Side-chain substitutions in a nanobody against phenol hydroxylase

The target was phenol hydroxylase from Actinomycetes, possibly a single domain of it, with this sequence: MAIKSLGEYNFPSRSAAENYGDDQLVSVWFQDTLWFAAPVMFRAPRAMTWAEFKDQLFVPFAEEDPDYDPAAGRTWTLHGKPFEPQDGQSLADLGVRHKDVIGTRVAA

Its site combined a largely hydrophobic set of strands, neighboring loops and a helical flank. The binder, a 124-residue nanobody, started as: EVQLVESGGGLVQPGGSLRLSCAASGFAFSSDEISWVRQAPGKGLEWIGRIDDDGHTQYNPSLKSLVTISRDNSKNTLYLQMNSLRAEDTATYYCAKDFDYYDPIIFAGYLAYWGQGTTVTVSS

Co-folded model of the target and the binder:
């Protein structure tokens, strides 16, 4: 094997679902702040509950915005449509899939 | 060094179409995610959408019917196609990317690298 064509190499996708096992990539789009100019991407277990997702992933990033109010109610969207996630539901129970974007804004 | 250079802006009539380009260098373009963001005069930043390494796109739902993002990895170029343009689409348009990810636990969505922007004016 003295010569090898670059066409024989397959470069793995960094974002393909098989790279993450029981986890998935999921993004949160902060629709009412400019602190994050694009959705924030997380790696999260599919079995992670909504409460765990909020406490371990969402809140630490949301708190980087100095205007973040943890007491304020929030609305959520999945696939652009409103949904009402409950603390005991897993991301899988909620129908959140690999590379999905969850929108959020402070409730009126 | 990461460089992003937008082009293709200009004056366009309402109802017209325009394709913007973003020439990228200094990073593994085919393996990264890049966003389009715009800023209308006197307004804040508005995320338009992004495209990942698989070609999968995600869009701001309020713009989804008006825009299409694509990439040509052979030219290291990102495109934004805009149709049915209105005066409210007058803005400076930027391509931007976050830090290179190498930690699979958490990806941060900070757009750390920005182009200089290209201006689109939709005359009424």
């Amino acid at each position: 094997m003295a010569i090898k064509s670059l066409g024989e190499y397959n470069f793995p996708s960094r974002s393909a679902a098989e790279n993450y096992g029981d986890d998935q990539l999921v993004s949160v789009w902060f629709q009412d702040t400019l602190w994050f100019a694009a959705p924030v991407m997380f790696r999260a277990p599919r079995a992670m509950t909504w409460a765990e997702f909020k406490d371990q992933l969402f809140v630490p990033f949301a708190e980087e915005d100095p205007d973040y109010d943890p007491a304020a109610g929030r609305t959520w969207t999945l696939h652009g449509k409103p949904f009402e996630p409950q603390d005991g539901q897993s991301l899988a129970d909620l129908g959140v899939r690999h590379k999905d974007v969850i929108g959020t804004r402070v409730a009126a | 060094e990461v460089q992003l250079v937008e082009s293709g802006g200009g004056l366009v009539q309402p109802g017209g179409s325009l394709r913007l380009s973003c020439a990228a260098s200094g990073f593994a373009f085919s393996s990264d995610e890049i966003s389009w963001v715009r800023q209308a005069p006197g307004k804040g930043l508005e995320w338009i959408g992004r495209i990942d390494d698989d070609g999968h796109t995600q869009y701001n739902p309020s713009l989804k019917s008006l825009v299409t993002i694509s990439r040509d990895n052979s030219k290291n170029t990102l495109y934004l196609q805009m149709n049915s343009l209105r005066a409210e689409d007058t803005a400076t348009y930027y391509c931007a990317k976050d830090f290179d990810y190498y930690d699979p636990i958490i990806f941060a969505g900070y757009l750390a690298y920005w182009g200089q922007g290209t201006t689109v004016t939709v005359s009424s």

The binder's CDR2 loop faced target Ser13, Arg14, Ser15 and Lys99. CDR3 paired with the backbone of target Met41 and Arg43 and reached the helical Phe61 and Glu64, while the framework covered target Trp29 and Ala37 to Pro39. Numbering is sequential along each chain and follows no antibody scheme.

All structures and binding effects here were predicted by a model, and none is an experimental finding. Each candidate carried substitutions in the binder and was made from, and compared with, the running best.

The first candidate changed arginine 50 to valine and glycine 109 to tyrosine, and the modelled interaction got weaker. In CDR2, Arg50 had hydrogen-bonded to target Ser27 and the Pro39 backbone, while Gly109 in CDR3 had only grazed target Ala38 to Val40. The variant could not be placed reliably, so lost hydrogen bonds and crowding remained only possible explanations.

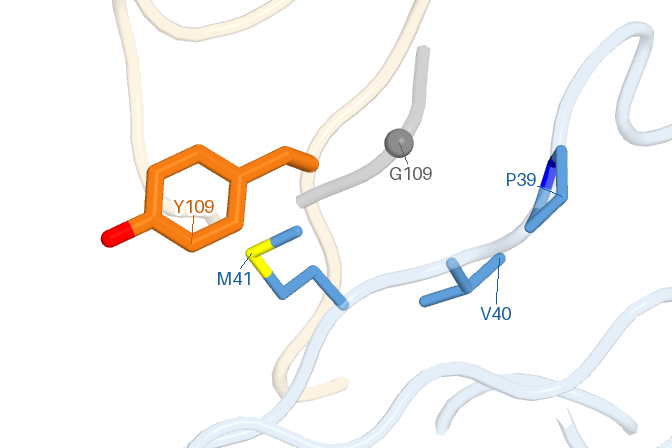
Glycine 109 to tyrosine, laid onto the earlier pose near target Pro39, Val40 and Met41, with the old residue gray, the new orange and the target blue. These views use one predicted model apiece and draw its polar contacts as dashes; the text goes by what most predictions agree on, which may be fewer bonds.

Changing glutamate 33 to phenylalanine in CDR1 made the modelled interaction much stronger. The glutamate had scarcely reached target Met41, whereas the ring packed against both Met41 and Ser15. An aromatic face probably suited the nonpolar methionine better than a charge did. This became the running best.

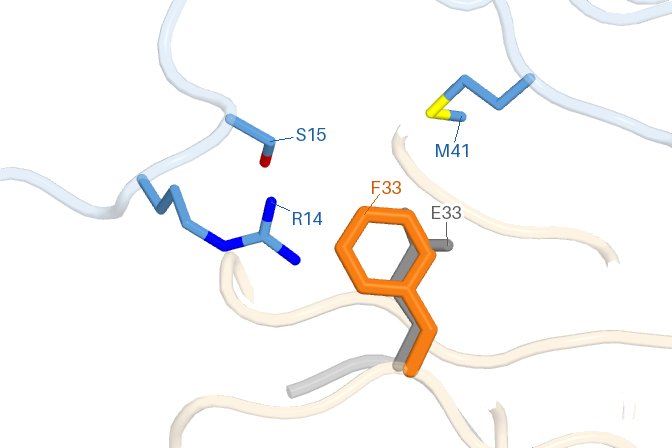
Glutamate 33 to phenylalanine, with target Arg14, Ser15 and Met41.

With aspartate 53 to threonine in CDR2, the modelled interaction weakened. Threonine still hydrogen-bonded to target Ser15 and added Ser13, but lost the bond to the Arg14 backbone. Removing a negative charge beside that arginine may have cost more than the new bond returned.

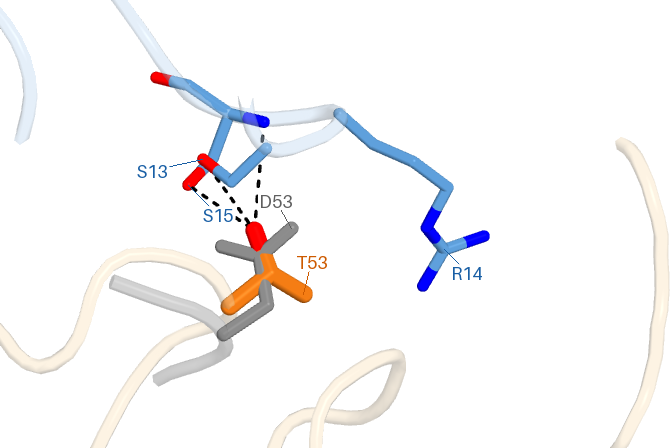
Aspartate 53 to threonine, with target Ser13, Arg14 and Ser15.

Two CDR3 substitutions, phenylalanine 107 to isoleucine and tyrosine 110 to arginine, together strengthened the modelled interaction. Ile107 preserved the backbone hydrogen bond and packing with target Met41. Arg110 still lay against target Phe61 and replaced a hydrogen bond to Glu64 with a salt bridge. Elsewhere, binder Asp53 gained a salt bridge to target Arg14. Better charge pairing was a plausible cause, although neither substitution was tested alone. Both were carried forward.

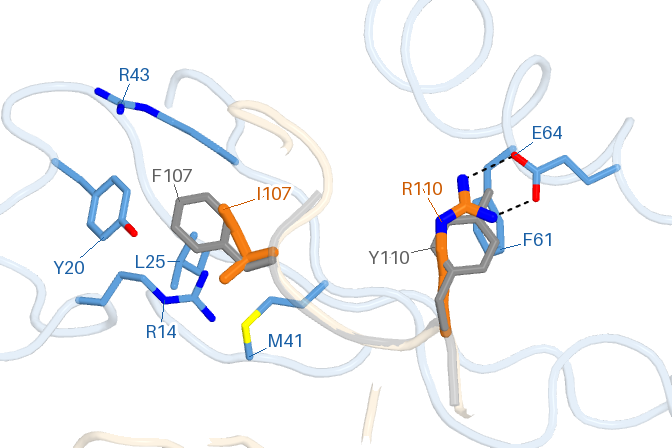
Phenylalanine 107 to isoleucine and tyrosine 110 to arginine, with target residues including Leu25, Met41, Phe61 and Glu64.

Aspartate 52 to glutamate and aspartate 54 to glutamate gave a weaker modelled interaction. Both CDR2 aspartates had formed salt bridges with target Lys99. Glu52 kept its bridge, but Glu54 lost both that pairing and a hydrogen bond to target Ser13. Since charge was unchanged, the longer side chains presumably fitted less well.

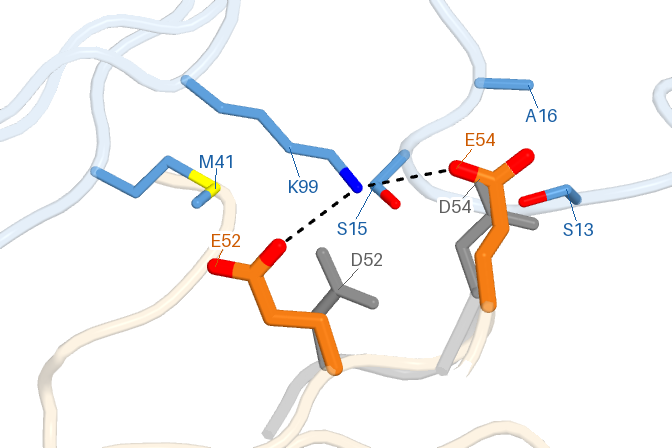
Aspartates 52 and 54 to glutamate, with target residues including Ser13, Ser15 and Lys99.

After leucine 111 to arginine in CDR3, the modelled interaction was weaker. Leucine had rested on target Ala37 and Ala38, but arginine found no lasting partner and the binder shifted. Two alanine methyl groups probably offered little to a long, charged side chain.

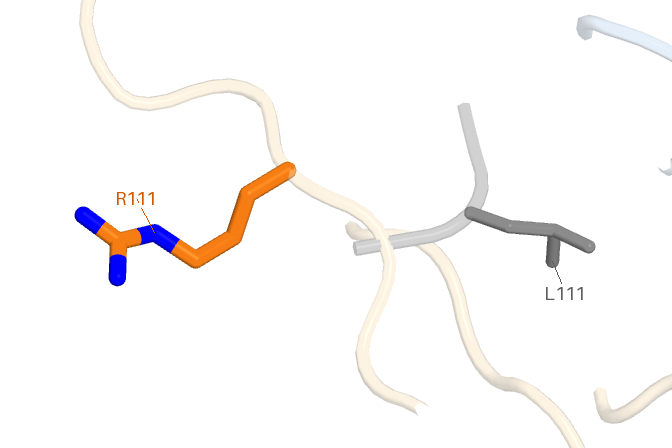
Leucine 111 to arginine, with the earlier binder laid onto the new pose.

Combining arginine 50 to leucine with aspartate 53 to threonine left the modelled interaction much weaker. Leu50 gave up the arginine's bonds to target Ser27 and Pro39. Thr53 still bonded to the target loop from Ser13 to Ser15, but could form no salt bridge with Arg14. Threonine alone had done less harm in an earlier background, suggesting that losing Arg50 added to the cost.

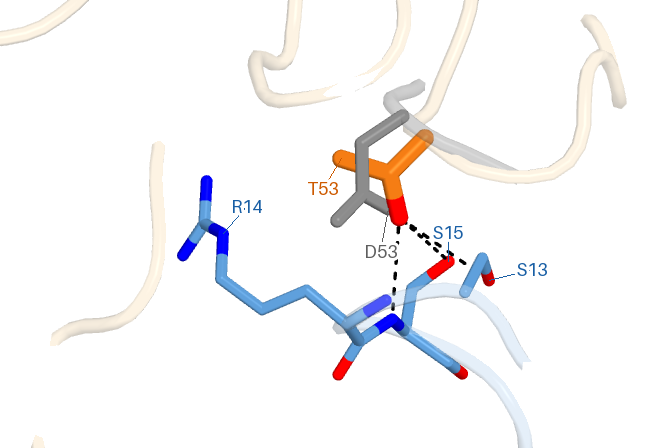
Aspartate 53 to threonine in this pair, beside target Ser13, Arg14 and Ser15.

The next candidate carried aspartate 54 to serine and isoleucine 106 to methionine, and its modelled interaction was far weaker. Ser54 only brushed the aspartate's partners, target Ser13 and Lys99. In CDR3, Ile106 had nestled against target Val40, Phe42 and Phe61, whereas methionine held no consistent contact, and the pose moved. That hydrophobic patch may have preferred a compact, branched side chain, though the two effects could not be separated.

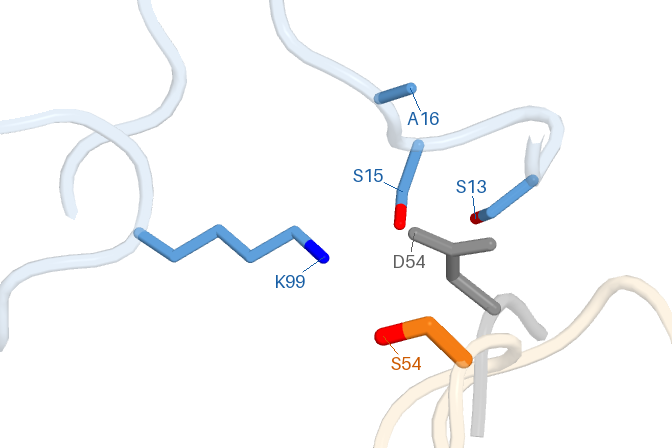
Aspartate 54 to serine, with target Ser13, Ser15, Ala16 and Lys99.

Arginine 50 to lysine weakened the modelled interaction. Lysine kept the charge but lost the hydrogen bonds to target Ser27 and Pro39, merely skimming Met41. Alongside the valine and leucine variants, this suggested a need for the reach and multiple hydrogen-bond donors of arginine's guanidinium group.

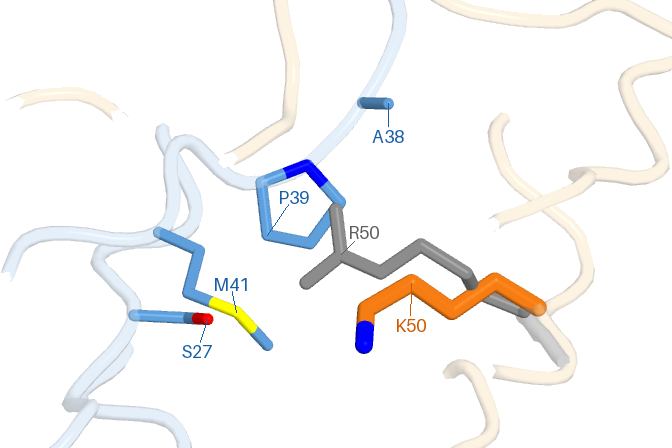
Arginine 50 to lysine, with target Ser27, Ala38, Pro39 and Met41.

With glycine 109 to tryptophan, the modelled interaction got weaker. Where glycine had made little contact, tryptophan packed along target Met41 to Arg43 and formed a backbone bond with Met41. However, the binder shifted, breaking the Arg50 bond to target Pro39 and the Asp53 bridge to target Arg14. Making room for the ring apparently cost more than its contacts supplied.

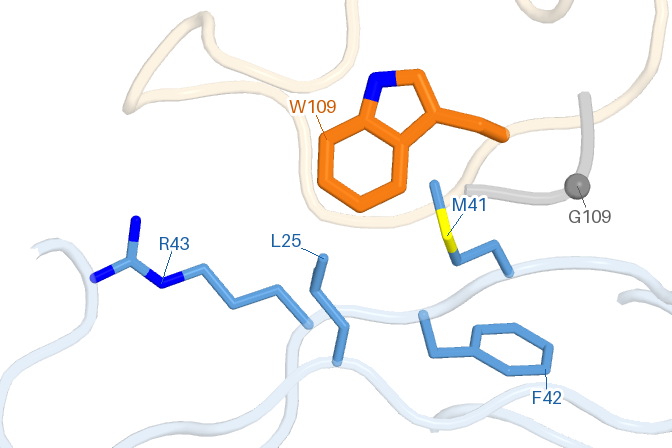
Glycine 109 to tryptophan, with the earlier binder laid onto the new pose near target Leu25, Met41, Phe42 and Arg43.

Aspartate 53 to glutamine, paired with proline 104 to aspartate, produced a weaker modelled interaction. Gln53 kept the backbone bond to target Arg14 and added one to the Ser13 side chain, but lost the Arg14 salt bridge and the Ser15 bond. Position 104 in CDR3 stayed at the fringe of target Arg43. As with threonine, the missing charge at 53 may have mattered, as might the loss of proline's rigidity.

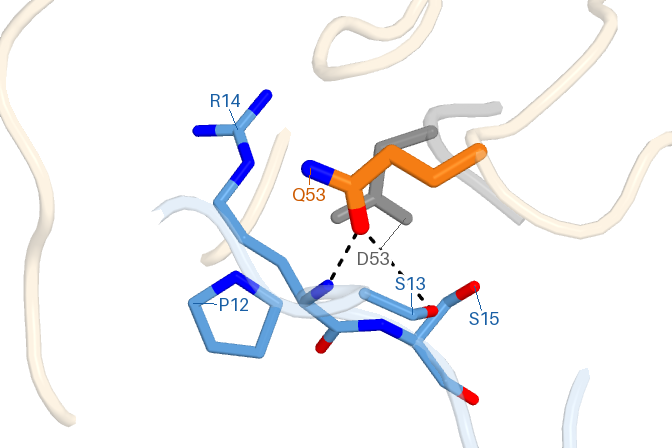
Aspartate 53 to glutamine, with target Pro12, Ser13, Arg14 and Ser15.

Histidine 56 to tyrosine and proline 104 to glutamate left the modelled interaction about the same. In CDR2, position 56 exchanged a hydrogen bond to target Lys99 for packing against it, perhaps an even trade. Glu104, like proline, hardly engaged target Arg43. Neither substitution was kept.

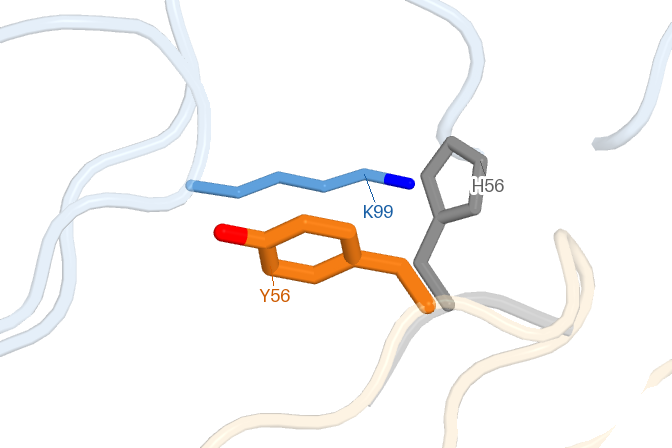
Histidine 56 to tyrosine, with target Lys99.

Changing glutamine 58 to leucine in CDR2 made the modelled interaction weaker. Both residues packed against target Val101, but only glutamine hydrogen-bonded to the Lys99 backbone. Binder Pro61 also lost contact with target Gly80. A polar amide seemed to suit this spot better than a hydrocarbon.

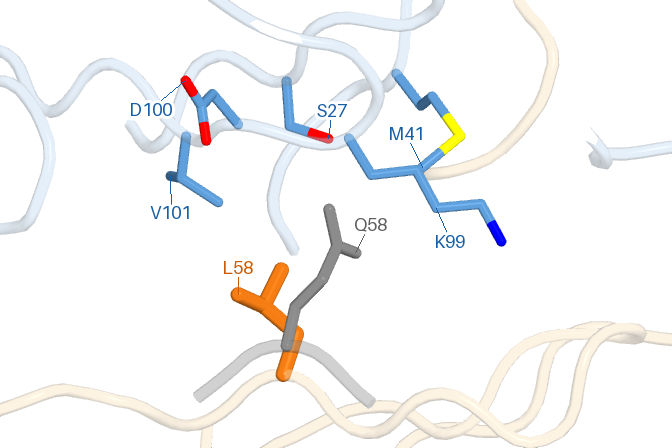
Glutamine 58 to leucine, with target residues including Lys99, Asp100 and Val101.

With phenylalanine 29 to valine and histidine 56 to aspartate, the modelled interaction got stronger. Position 29 in CDR1 had no stable target contact before or after. Asp56 replaced histidine's hydrogen bond to target Lys99 with packing and a salt bridge. That pairing was the likelier explanation, although an indirect effect of Val29 on loop shape could not be excluded. Both entered the running best.

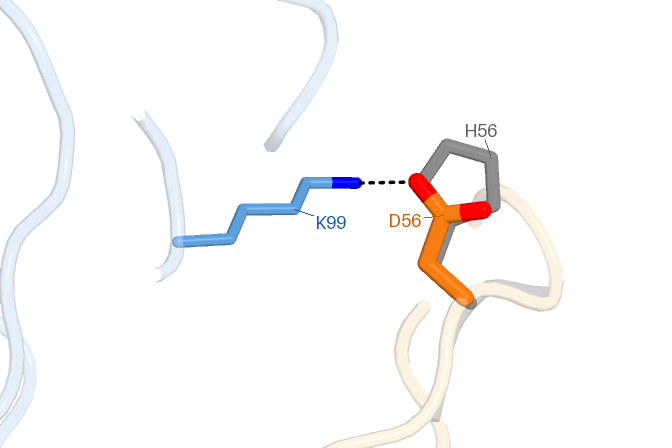
Histidine 56 to aspartate, with target Lys99.

Proline 104 to aspartate, together with alanine 108 to tyrosine, weakened the modelled interaction. Position 104 again remained marginal to target Arg43. Further along CDR3, Tyr108 retained the backbone bond to target Met41 but lost alanine's packing there, and binder Ile106 and Leu111 lost target Val40 and Ala37, respectively. The large ring may have disturbed the seating of the loop.

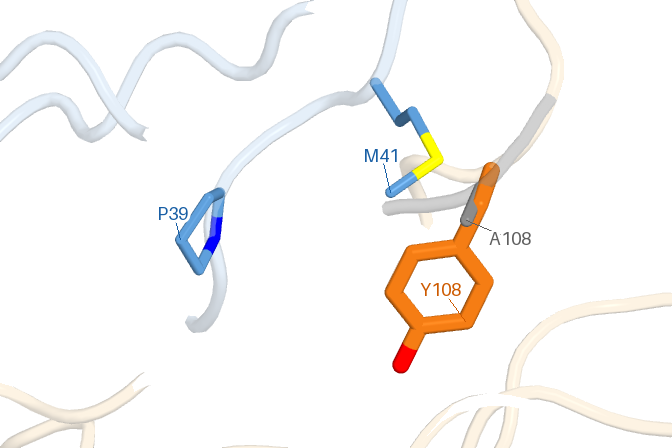
Alanine 108 to tyrosine, with target Pro39 and Met41.

After aspartate 32 to arginine and aspartate 54 to leucine, the modelled interaction was essentially unchanged. Position 32 in CDR1 lost its salt bridge to target Arg14. Leu54 kept packing on target Ala16 but gave up the aspartate's hydrogen bonds and its Lys99 bridge. New contacts from binder Asp52, Asp53 and Ile107 may have compensated, but the contacts did not fully explain this tolerance. The running best stood.

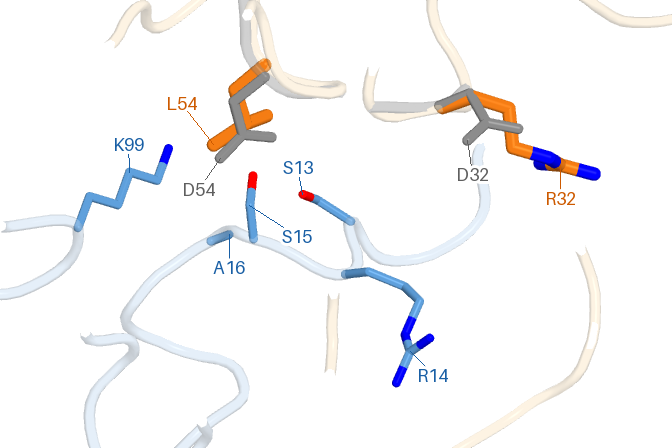
Aspartate 32 to arginine and aspartate 54 to leucine, with target Ser13 to Ala16 and Lys99.

Isoleucine 105 to leucine in CDR3 made no appreciable difference to the modelled interaction. The backbone hydrogen bond to target Arg43 survived, as expected for a bond that used no side-chain atoms, and added packing on target Leu57 brought no evident benefit. The substitution was not retained.

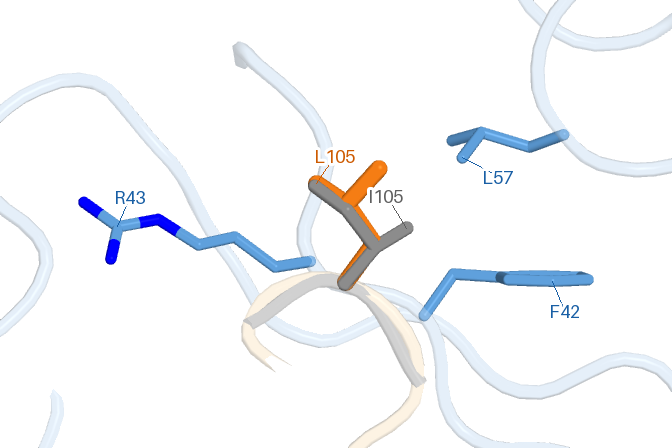
Isoleucine 105 to leucine, with target Phe42, Arg43 and Leu57.

The best design overall carried Val29, Phe33, Asp56, Ile107 and Arg110, and its modelled interaction was much stronger than that of the start. Its sequence was: EVQLVESGGGLVQPGGSLRLSCAASGFAVSSDFISWVRQAPGKGLEWIGRIDDDGDTQYNPSLKSLVTISRDNSKNTLYLQMNSLRAEDTATYYCAKDFDYYDPIIIAGRLAYWGQGTTVTVSS

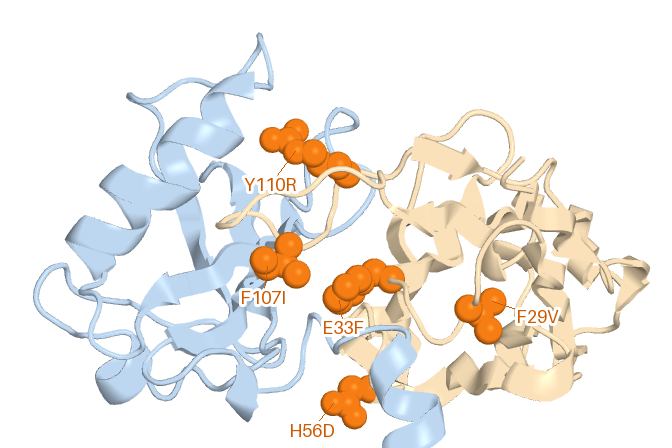
The final complex, with the target pale blue, the binder pale orange and side chains that differ from the start as orange spheres.

The predictions favored a binder with a hydrophobic center and complementary charges around it. Phe33 against target Met41 was the one gain traceable to a single substitution. Binder positions 105, 107 and 108 paired with the target strand through their backbones, Ile106 sat against target Val40, Phe42 and Phe61, and binder Trp47, Leu111 and Trp114 covered the nonpolar patch around target Ala37 and Ala38. Among polar residues, the models favored arginine at 50 for target Ser27 and Pro39, glutamine at 58, aspartate at 53 beside target Arg14, aspartates at 52 and 56 around target Lys99, and arginine at 110 opposite target Glu64, the last three supported only by paired substitutions.

Binder positions 32, 54, 104 and 105 each tolerated a change in at least one candidate. The predictions went against designs that replaced Arg50, neutralized Asp53, put arginine at 111, added bulky rings at 108 or 109, lengthened both acids at 52 and 54, or combined serine at 54 with methionine at 106.